Binding the loops of a DUF4326 protein with an antibody Fv

The surface this antibody covers is made mostly of loops, where aromatic side chains and prolines lie among lysines and acidic residues. It belongs to a DUF4326 domain-containing protein from leotiomyceta.

Target sequence: MSVVNWKTSPFEVYIGRHVPDGPSNVAPEACIYGNPFVLNDVDDPVERAQVIGAYEKWLLSPEQRGLVERAKRELPGKVLGCWCKPKNCHGDVLLRVAMESDETTEKKRVEMGVV

Starting Fv: VH: EVKLHQSGAELVNPGASVKISCKAPGYTSPGFPMEWVKQRPGHGLEWIGEILAKFGIINYNEKFKDKATFTADTSSNTAYMQLSSLTSDDSAVYYCAKQPSFYWGQGTTVTVSS VL: DIELTQSPSSMYASLGERVTITCKASQDSGNLLNWFQQKPGKSPKTLIYHADELHDGVPSRFSGSGSGQDYSLIISSLEFEDMGIYYCLQIYEYKDTFGGGTKLELK

Predicted starting complex, target first:
Amino acid sequence: MSVVNWKTSPFEVYIGRHVPDGPSNVAPEACIYGNPFVLNDVDDPVERAQVIGAYEKWLLSPEQRGLVERAKRELPGKVLGCWCKPKNCHGDVLLRVAMESDETTEKKRVEMGVV
Amino acid sequence: EVKLHQSGAELVNPGASVKISCKAPGYTSPGFPMEWVKQRPGHGLEWIGEILAKFGIINYNEKFKDKATFTADTSSNTAYMQLSSLTSDDSAVYYCAKQPSFYWGQGTTVTVSS
Amino acid sequence: DIELTQSPSSMYASLGERVTITCKASQDSGNLLNWFQQKPGKSPKTLIYHADELHDGVPSRFSGSGSGQDYSLIISSLEFEDMGIYYCLQIYEYKDTFGGGTKLELK
């Protein structure tokens, strides 16, 4: 199971955003795993880390419990396609959450104060 | 060895449209992107855009978003680029190239007559 | 958009000479930088992809190096058939960007 750049490697699940008038005209229903937090400076590693952290808090929030359940069911064993690799991206968070136990995920929710 | 084959040269009137084809073995499986490139006589290479038909990813250079339209027929391993509202500035050689290692087509010359 | 500055725009070199062509990106390109050769009237030919991967059938005198923003194409010992125009292309961002080209001529 891995996260790859969609331009250079075959993949099974798209995990990018829907970007109107932009490069991702993939239907919104196929963009459910996209990071809703926009990175303004692609070369800023501090901003990149903050945006990825915001994604994790958002993903683990109560409103995304259904999405997390879907991810744990559907993503293990899959290759995920993103725009960001080889730089760090929200796909790394998504992969970890999909592969960890429900117990570990719930522990993280408590630690992060989202429950 | 991967070989890309493009449709033949086009001589067209201003305001017309043309549709260029690019046939590529393996275009749909493993599903790598197809790139489209313009080159005017005496000029460098200019990126038009790219398509990954398997996932509906289409990415245009802003300069060409109202000029070029990408489609694909996955059953025949063929990508298409339609150029519309042609002017003399559109007279060029057009290339396709298949990722990830970039195998190139032979080029399609489009000439927009007076 | 990532801009590519390719240098030099043209050069003369002698047979057997080591030739270096550079491509500088305005932002980190994730090593997704490719090199092509084009001869008059012909389609481009891929030499190097992803910064340093040698394309099928390309002579080993060609190599690529670099990372981040700074990339080079190297011809270790120039041969007569290496004359032509060389281009770089980055594909990391939403817009792919070609360099301006380098015309390589025999001295």
């Amino acid at each position: 199971m891995s996260v790859v750049n969609w331009k250079t490697s075959p993949f099974e699940v798209y995990i990018g955003r829907h970007v109107p008038d932009g490069p991702s005209n993939v239907a919104p229903e196929a963009c459910i795993y996209g990071n809703p937090f926009v990175l303004n400076d692609v070369d800023d590693p501090v901003e990149r880390a903050q945006v990825i952290g915001a994604y994790e808090k958002w993903l683990l929030s109560p409103e995304q419990r259904g999405l997390v359940e879907r991810a744990k069911r559907e993503l293990p064993g899959k290759v995920l396609g993103c725009w960001c690799k080889p730089k760090n991206c929200h796909g790394d968070v998504l992969l970890r959450v999909a592969m960890e136990s429900d117990e570990t995920t719930e522990k993280k929710r408590v630690e992060m104060g989202v429950v | 060895e991967v070989k890309l084959h493009q449709s033949g040269a086009e001589l067209v009137n201003p305001g017309a449209s043309v549709k260029i084809s690019c046939k590529a073995p393996g275009y749909t499986s493993p599903g790598f992107p197809m790139e489209w490139v313009k080159q005017r006589p005496g000029h460098g290479l200019e990126w038009i855009g790219e398509i990954l038909a398997k996932f509906g990813i289409i990415n245009y250079n802003e300069k060409f978003k109202d000029k070029a339209t990408f489609t694909a027929d996955t059953s025949s391993n063929t990508a298409y680029m339609q150029l519309s509202s042609l002017t003399s500035d559109d007279s060029a050689v057009y290339y396709c190239a298949k990722q990830p290692s970039f195998y190139w087509g032979q080029g399609t010359t489009v000439t927009v007559s007076s | 958009d990532i801009e590519l500055t390719q240098s030099p725009s043209s050069m003369y070199a002698s047979l057997g000479e080591r030739v270096t062509i550079t491509c500088k990106a305005s932002q980190d390109s994730g090593n997704l930088l490719n090199w092509f050769q084009q001869k008059p009237g012909k389609s481009p030919k891929t030499l190097i992809y992803h910064a340093d991967e040698l394309h099928d059938g390309v002579p080993s005198r060609f190599s690529g190096s670099g990372s981040g923003q700074d990339y080079s194409l190297i011809i270790s010992s120039l041969e007569f058939e290496d004359m032509g125009i060389y281009y770089c292309l980055q594909i990391y961002e939403y817009k792919d960007t070609f360099g301006g080209g380098t015309k390589l001529e025999l001295k």

Every structure and outcome here is a computed prediction, and none comes from an experiment. Binder residues carry HC for the heavy chain or LC for the light chain, and residues without a prefix belong to the target. Numbering runs sequentially along each chain and follows no antibody scheme. Each round edits the template, meaning the best design so far.

1. HC F32Y in CDR-H1 and HC F55H in CDR-H2 are made together. HC F32 rests against the target's S9 and P10, and HC F55 against F11 and E12. The variant is predicted to bind more tightly and becomes the template. HC Y32 keeps only the P10 contact, while HC H55 retains its neighbours and adds a hydrogen bond to the F11 backbone. The backbone of LC D28 also gains a hydrogen bond to K87. Histidine plausibly suits an exposed loop by combining a flat ring with polar nitrogens, but neither edit can be credited alone.

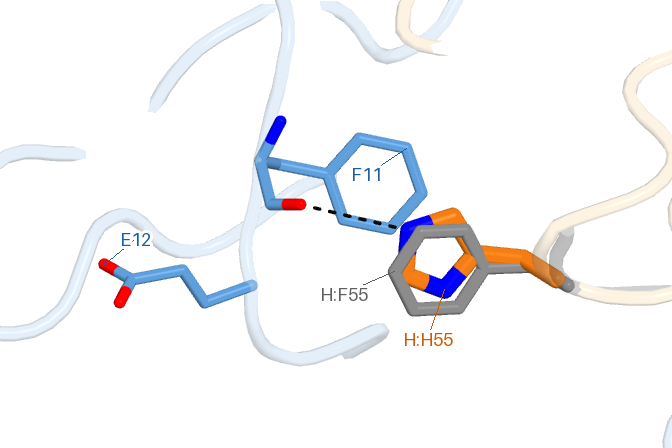
HC F55H beside target F11 and E12, with the old side chain in gray, the new one in orange and target residues in blue. Here and below, any dashes link polar atoms that lie close in one sampled model; the text follows the consensus of the predictions, so the two can differ.

2. HC G56N gives a side chain to a CDR-H2 glycine that only grazes V26. Predicted binding is about the same, so the template stands. The asparagine brushes N25, while LC Y94 gains contact with V19 and LC E93 loses contact with V42. The amide seems too peripheral to find a useful partner.

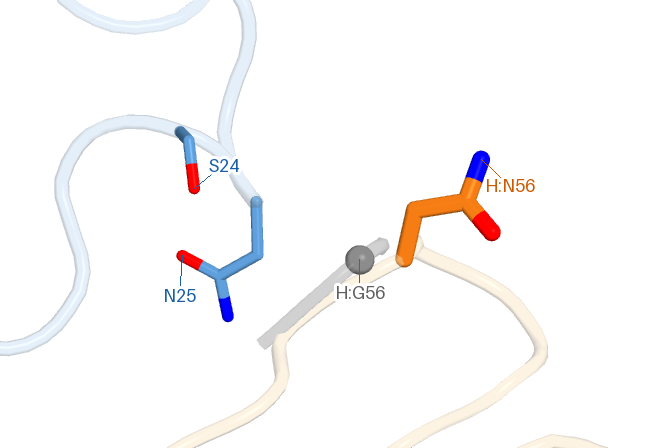
HC G56N with target S24 and N25.

3. HC P33Q replaces a CDR-H1 proline that sits against W6 and K7. This design is predicted to bind far more weakly and is dropped. It cannot be placed reliably on the target, so its contacts are unknown. A flexible, polar glutamine may lose both the compact fit against tryptophan and the loop shape that proline imposes.

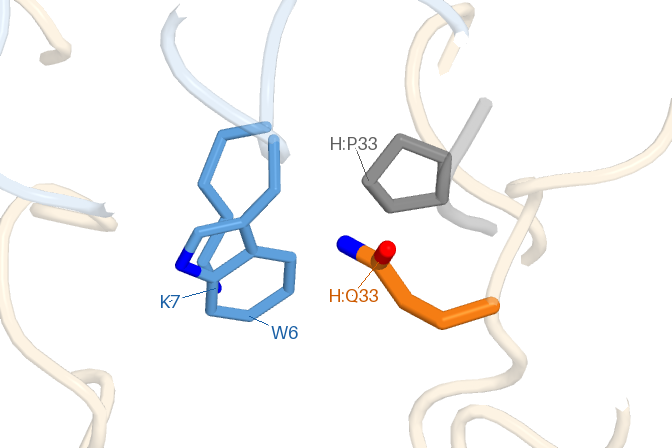
HC P33Q with target W6 and K7.

4. HC N59D in CDR-H2 is paired with LC L32V in CDR-L1. The asparagine lightly touches K7 and W83, and the leucine leans on T8. The pair is predicted to bind more weakly, and neither edit is kept. HC D59 grazes only W83, and LC V32 scarcely reaches T8. The LC Y94 backbone gains a hydrogen bond to K7, but HC E50 loses its packing against K7, and LC D28 loses its backbone hydrogen bonds to D43 and K87. The shorter side chain, the added charge or both could be responsible.

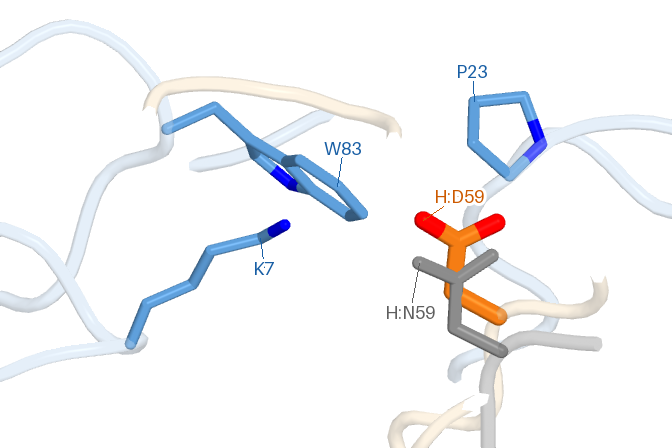
HC N59D with target K7, P23 and W83.

5. HC G56F puts an aromatic ring on the glycine that skims V26. No real change in binding is predicted, and the template stays. Phenylalanine also only skims V26, and LC E93 loses its V42 contact. Apparently there is no pocket here in which to bury a ring.

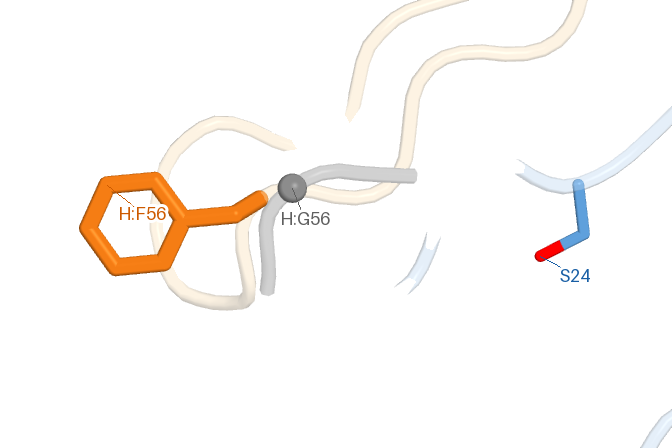
HC G56F with target S24.

6. LC E93F changes a CDR-L3 glutamate that lies against V42 and hydrogen bonds to K7 through its backbone. The variant is predicted to bind about as tightly as the template and is not adopted. Phenylalanine preserves both interactions. A main-chain bond can survive a change of side chain, which probably explains the tolerance.

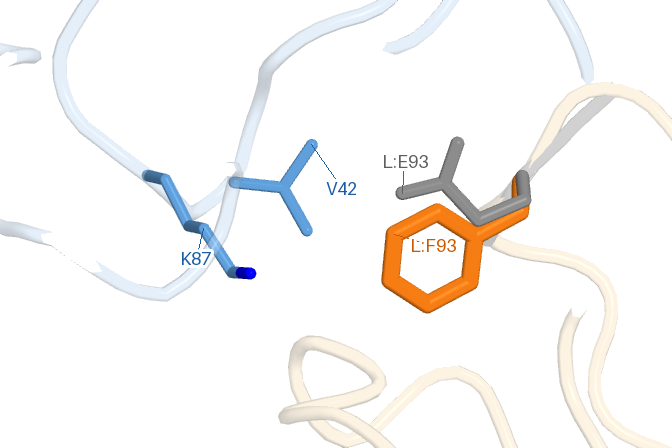
LC E93F with target V42 and K87.

7. HC S101E adds a negative charge in CDR-H3, at a serine with no lasting target contact. Predicted binding holds level, and serine remains. Glutamate finds no steady partner either, while LC E93 slips away from V42. The new charge is presumably too far from the target's lysines to help.

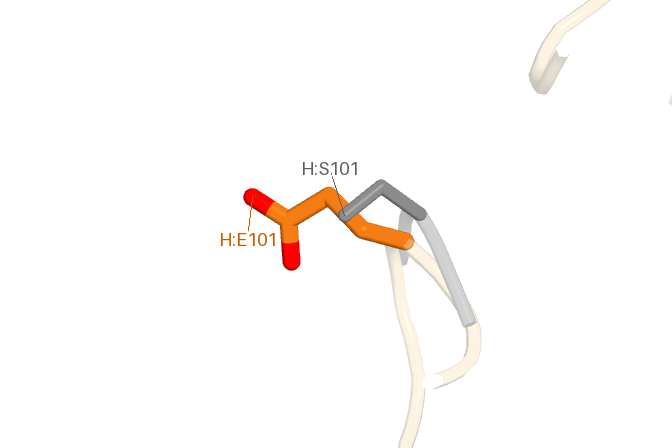
HC S101E, with no target residue near enough to draw.

8. HC G56Y exchanges the glycine at the fringe of V26 for tyrosine. The template is retained, since predicted binding is essentially unchanged. Tyrosine makes only glancing contact with N25, and LC E93 again loses V42. A hydroxyl on the ring seems to offer nothing more at this edge.

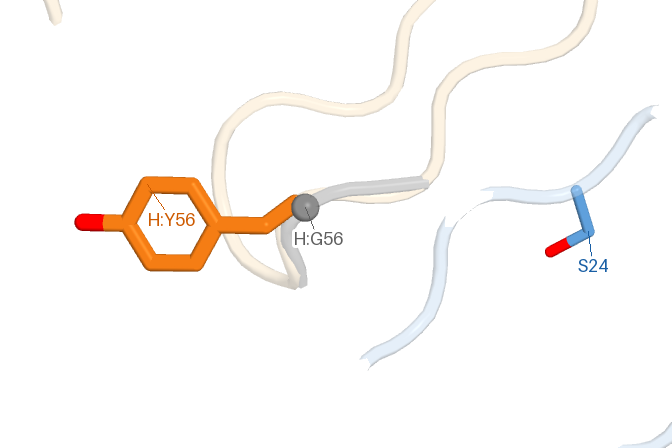
HC G56Y with target S24.

9. HC G56K places a long, positive side chain at the same glycine near V26. The prediction is for similar binding, and glycine stays. Lysine just brushes N25. With amide, aromatic and basic residues all behaving alike, this position probably points mostly into solvent.

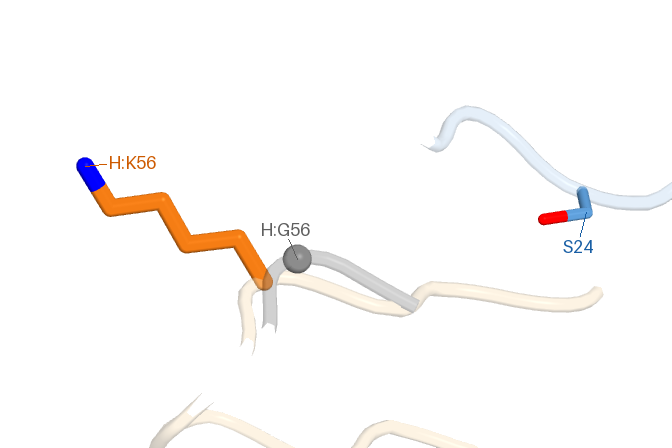
HC G56K with target S24.

10. HC P33D substitutes a short acid for the proline that contacts W6 and K7. The resulting Fv is predicted to bind much more weakly and is set aside. No dependable binding geometry emerges, so there is no evidence of a salt bridge to the nearby K7. Glutamine and aspartate fare alike, suggesting that the loss of proline's rigid, nonpolar ring is the common cause.

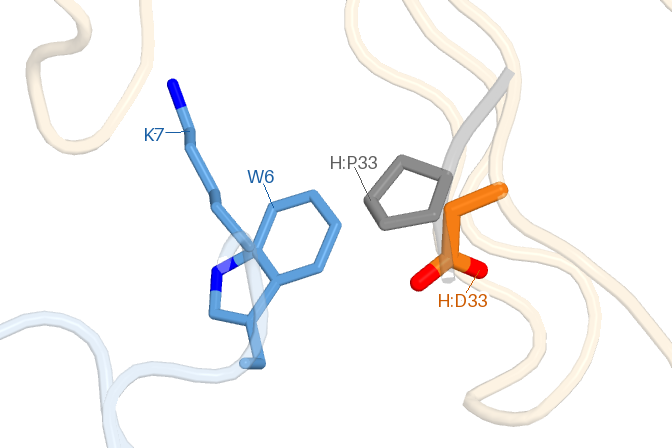
HC P33D laid onto the template's pose, with target W6 and K7.

11. HC I58V trims a CDR-H2 isoleucine in marginal contact with P23 and S24. Binding is predicted to stay much as it is, so the edit is not carried forward. The valine backbone hydrogen bonds to the N25 backbone, HC K65 bonds to the G22 backbone, and LC E93 loses V42. Exposed hydrogen bonds replace bonds to water, which may be why these bring no net gain.

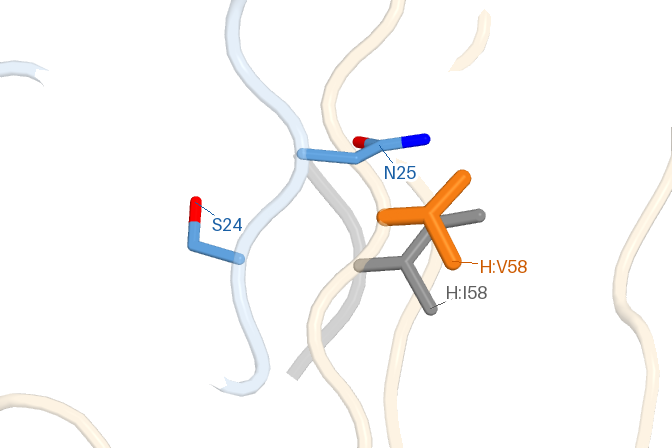
HC I58V with target S24 and N25.

12. HC G31R in CDR-H1 comes with HC L52F in CDR-H2. The glycine lies just within reach of P10, and the leucine nestles against W6 and F11. Together the edits give a design predicted to bind far more weakly, and both are discarded. Its position on the target is too uncertain for contacts to be read. Phenylalanine may crowd the target's aromatic rings, or arginine may distort CDR-H1, but this round cannot separate the two.

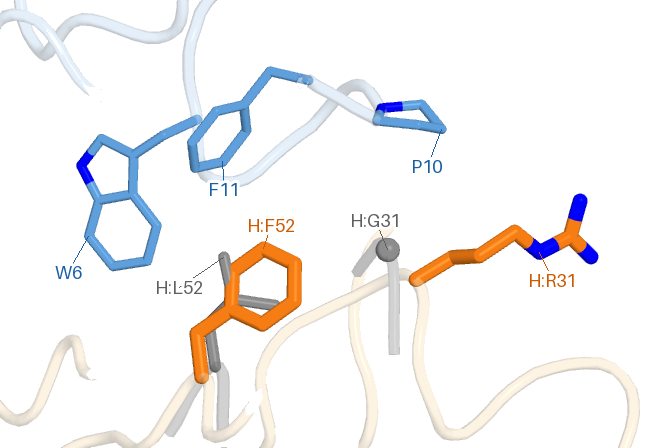
HC L52F and HC G31R with target W6, P10 and F11.

13. LC G30A adds a methyl group to a CDR-L1 glycine that hardly reaches P86. The alanine variant is predicted to bind more tightly and takes over as the template. LC A30 now sits against P86. Nearby, LC D28 trades its backbone hydrogen bond to K87 for a salt bridge, and LC E93 loses V42. The methyl probably fills a small gap beside the proline ring, and it may also steady the loop.

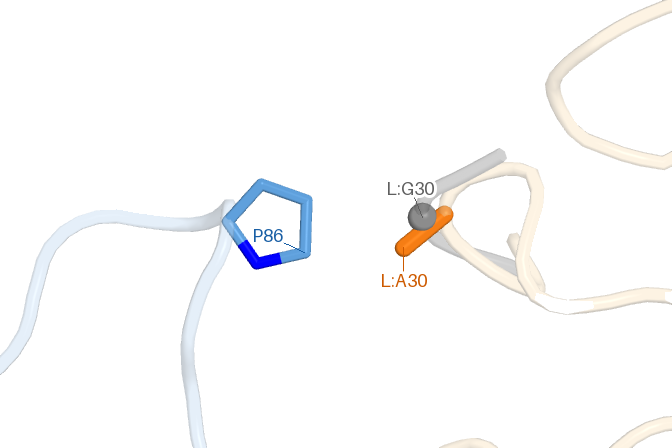
LC G30A with target P86.

14. HC Q99L replaces a CDR-H3 glutamine in faint contact with K7. With leucine, the Fv is predicted to bind more tightly, and the edit joins the template. HC L99 presses against K7, as LC I91 now does, while HC I57 and HC N59 gain packing against W83. Lysine has a hydrocarbon stem beneath its charged tip. Leucine likely covers that stem while the binder's acids pair with the charge.

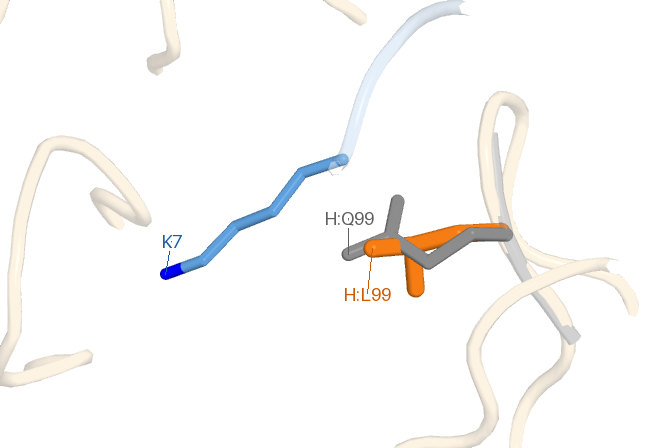
HC Q99L with target K7.

15. LC Q27R introduces a positive charge in CDR-L1, where the template's glutamine only brushes V42 and D43. The variant is predicted to bind more weakly, so glutamine is kept. Arginine makes fuller contact with both residues but forms no salt bridge, and the LC D28 backbone loses its hydrogen bond to D43. The extra bulk may disturb the loop more than its packing repays.

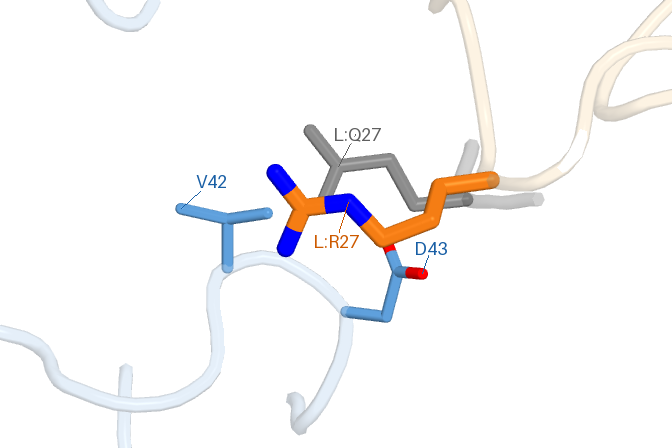
LC Q27R with target V42 and D43.

16. HC E50L puts a hydrocarbon side chain in place of a CDR-H2 glutamate that contacts W6 and K7 and forms a salt bridge with the latter. This Fv is predicted to bind more weakly, leaving the template in place. Leucine keeps W6 but loses K7, and HC I57 loses its packing against W83. The missing salt bridge is the likeliest cause, since an enclosed lysine needs its charge compensated.

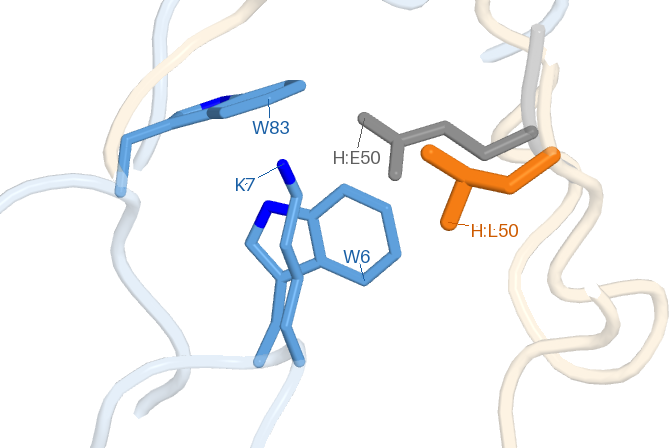
HC E50L with target W6, K7 and W83.

The best design is the template from round 14, which carries HC F32Y, HC F55H, HC Q99L and LC G30A. It is predicted to bind far more tightly than the starting Fv, and its interface is modelled with confidence.

Final Fv: VH: EVKLHQSGAELVNPGASVKISCKAPGYTSPGYPMEWVKQRPGHGLEWIGEILAKHGIINYNEKFKDKATFTADTSSNTAYMQLSSLTSDDSAVYYCAKLPSFYWGQGTTVTVSS VL: DIELTQSPSSMYASLGERVTITCKASQDSANLLNWFQQKPGKSPKTLIYHADELHDGVPSRFSGSGSGQDYSLIISSLEFEDMGIYYCLQIYEYKDTFGGGTKLELK

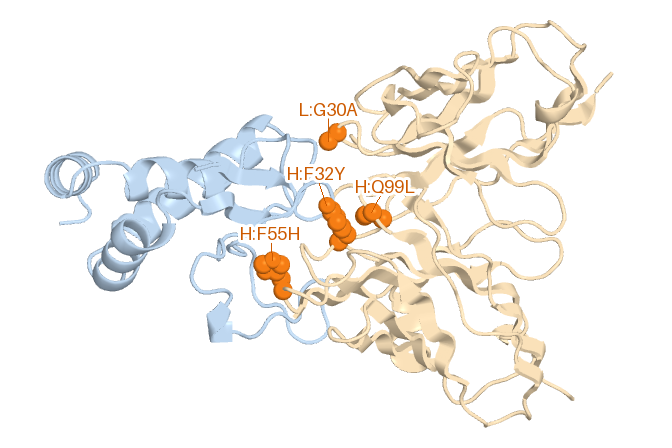
The whole final complex, with the target in pale blue, the binder in pale orange and the side chains that differ from the start as orange spheres.

The predictions favor a binder that meets each part of the target's K7 with matching chemistry. Acids at HC 50 and LC 96 pair with its charge, the backbones of LC I91 and LC E93 hydrogen bond to it, and leucine at HC 99 supplies nonpolar cover. For the aromatic patch of W6, F11, Y14 and W83, the favored design uses compact nonpolar residues: HC P33, HC L52 and HC I57. Of these, only the proline is tested alone, and both polar replacements are very costly.

Around this core, the predictions favor alanine at LC 30 against P86, with LC D28 placed to reach D43 and K87. Histidine at HC 55 bonds to the F11 backbone, though its benefit is seen only together with HC Y32. In the final model, LC Y92 also engages V42, C84 and K87, while HC P100, LC L32 and LC H50 cover T8.

The changes to avoid are polar replacements of HC P33, loss of the acid at HC 50 and arginine at LC 27, along with the pairs HC G31R with HC L52F and HC N59D with LC L32V. The edits tried at HC 56, HC 58, HC 101 and LC 93 make little predicted difference. The clearest single gains come from modest nonpolar side chains that close a gap beside K7 or P86 while leaving the salt bridges intact.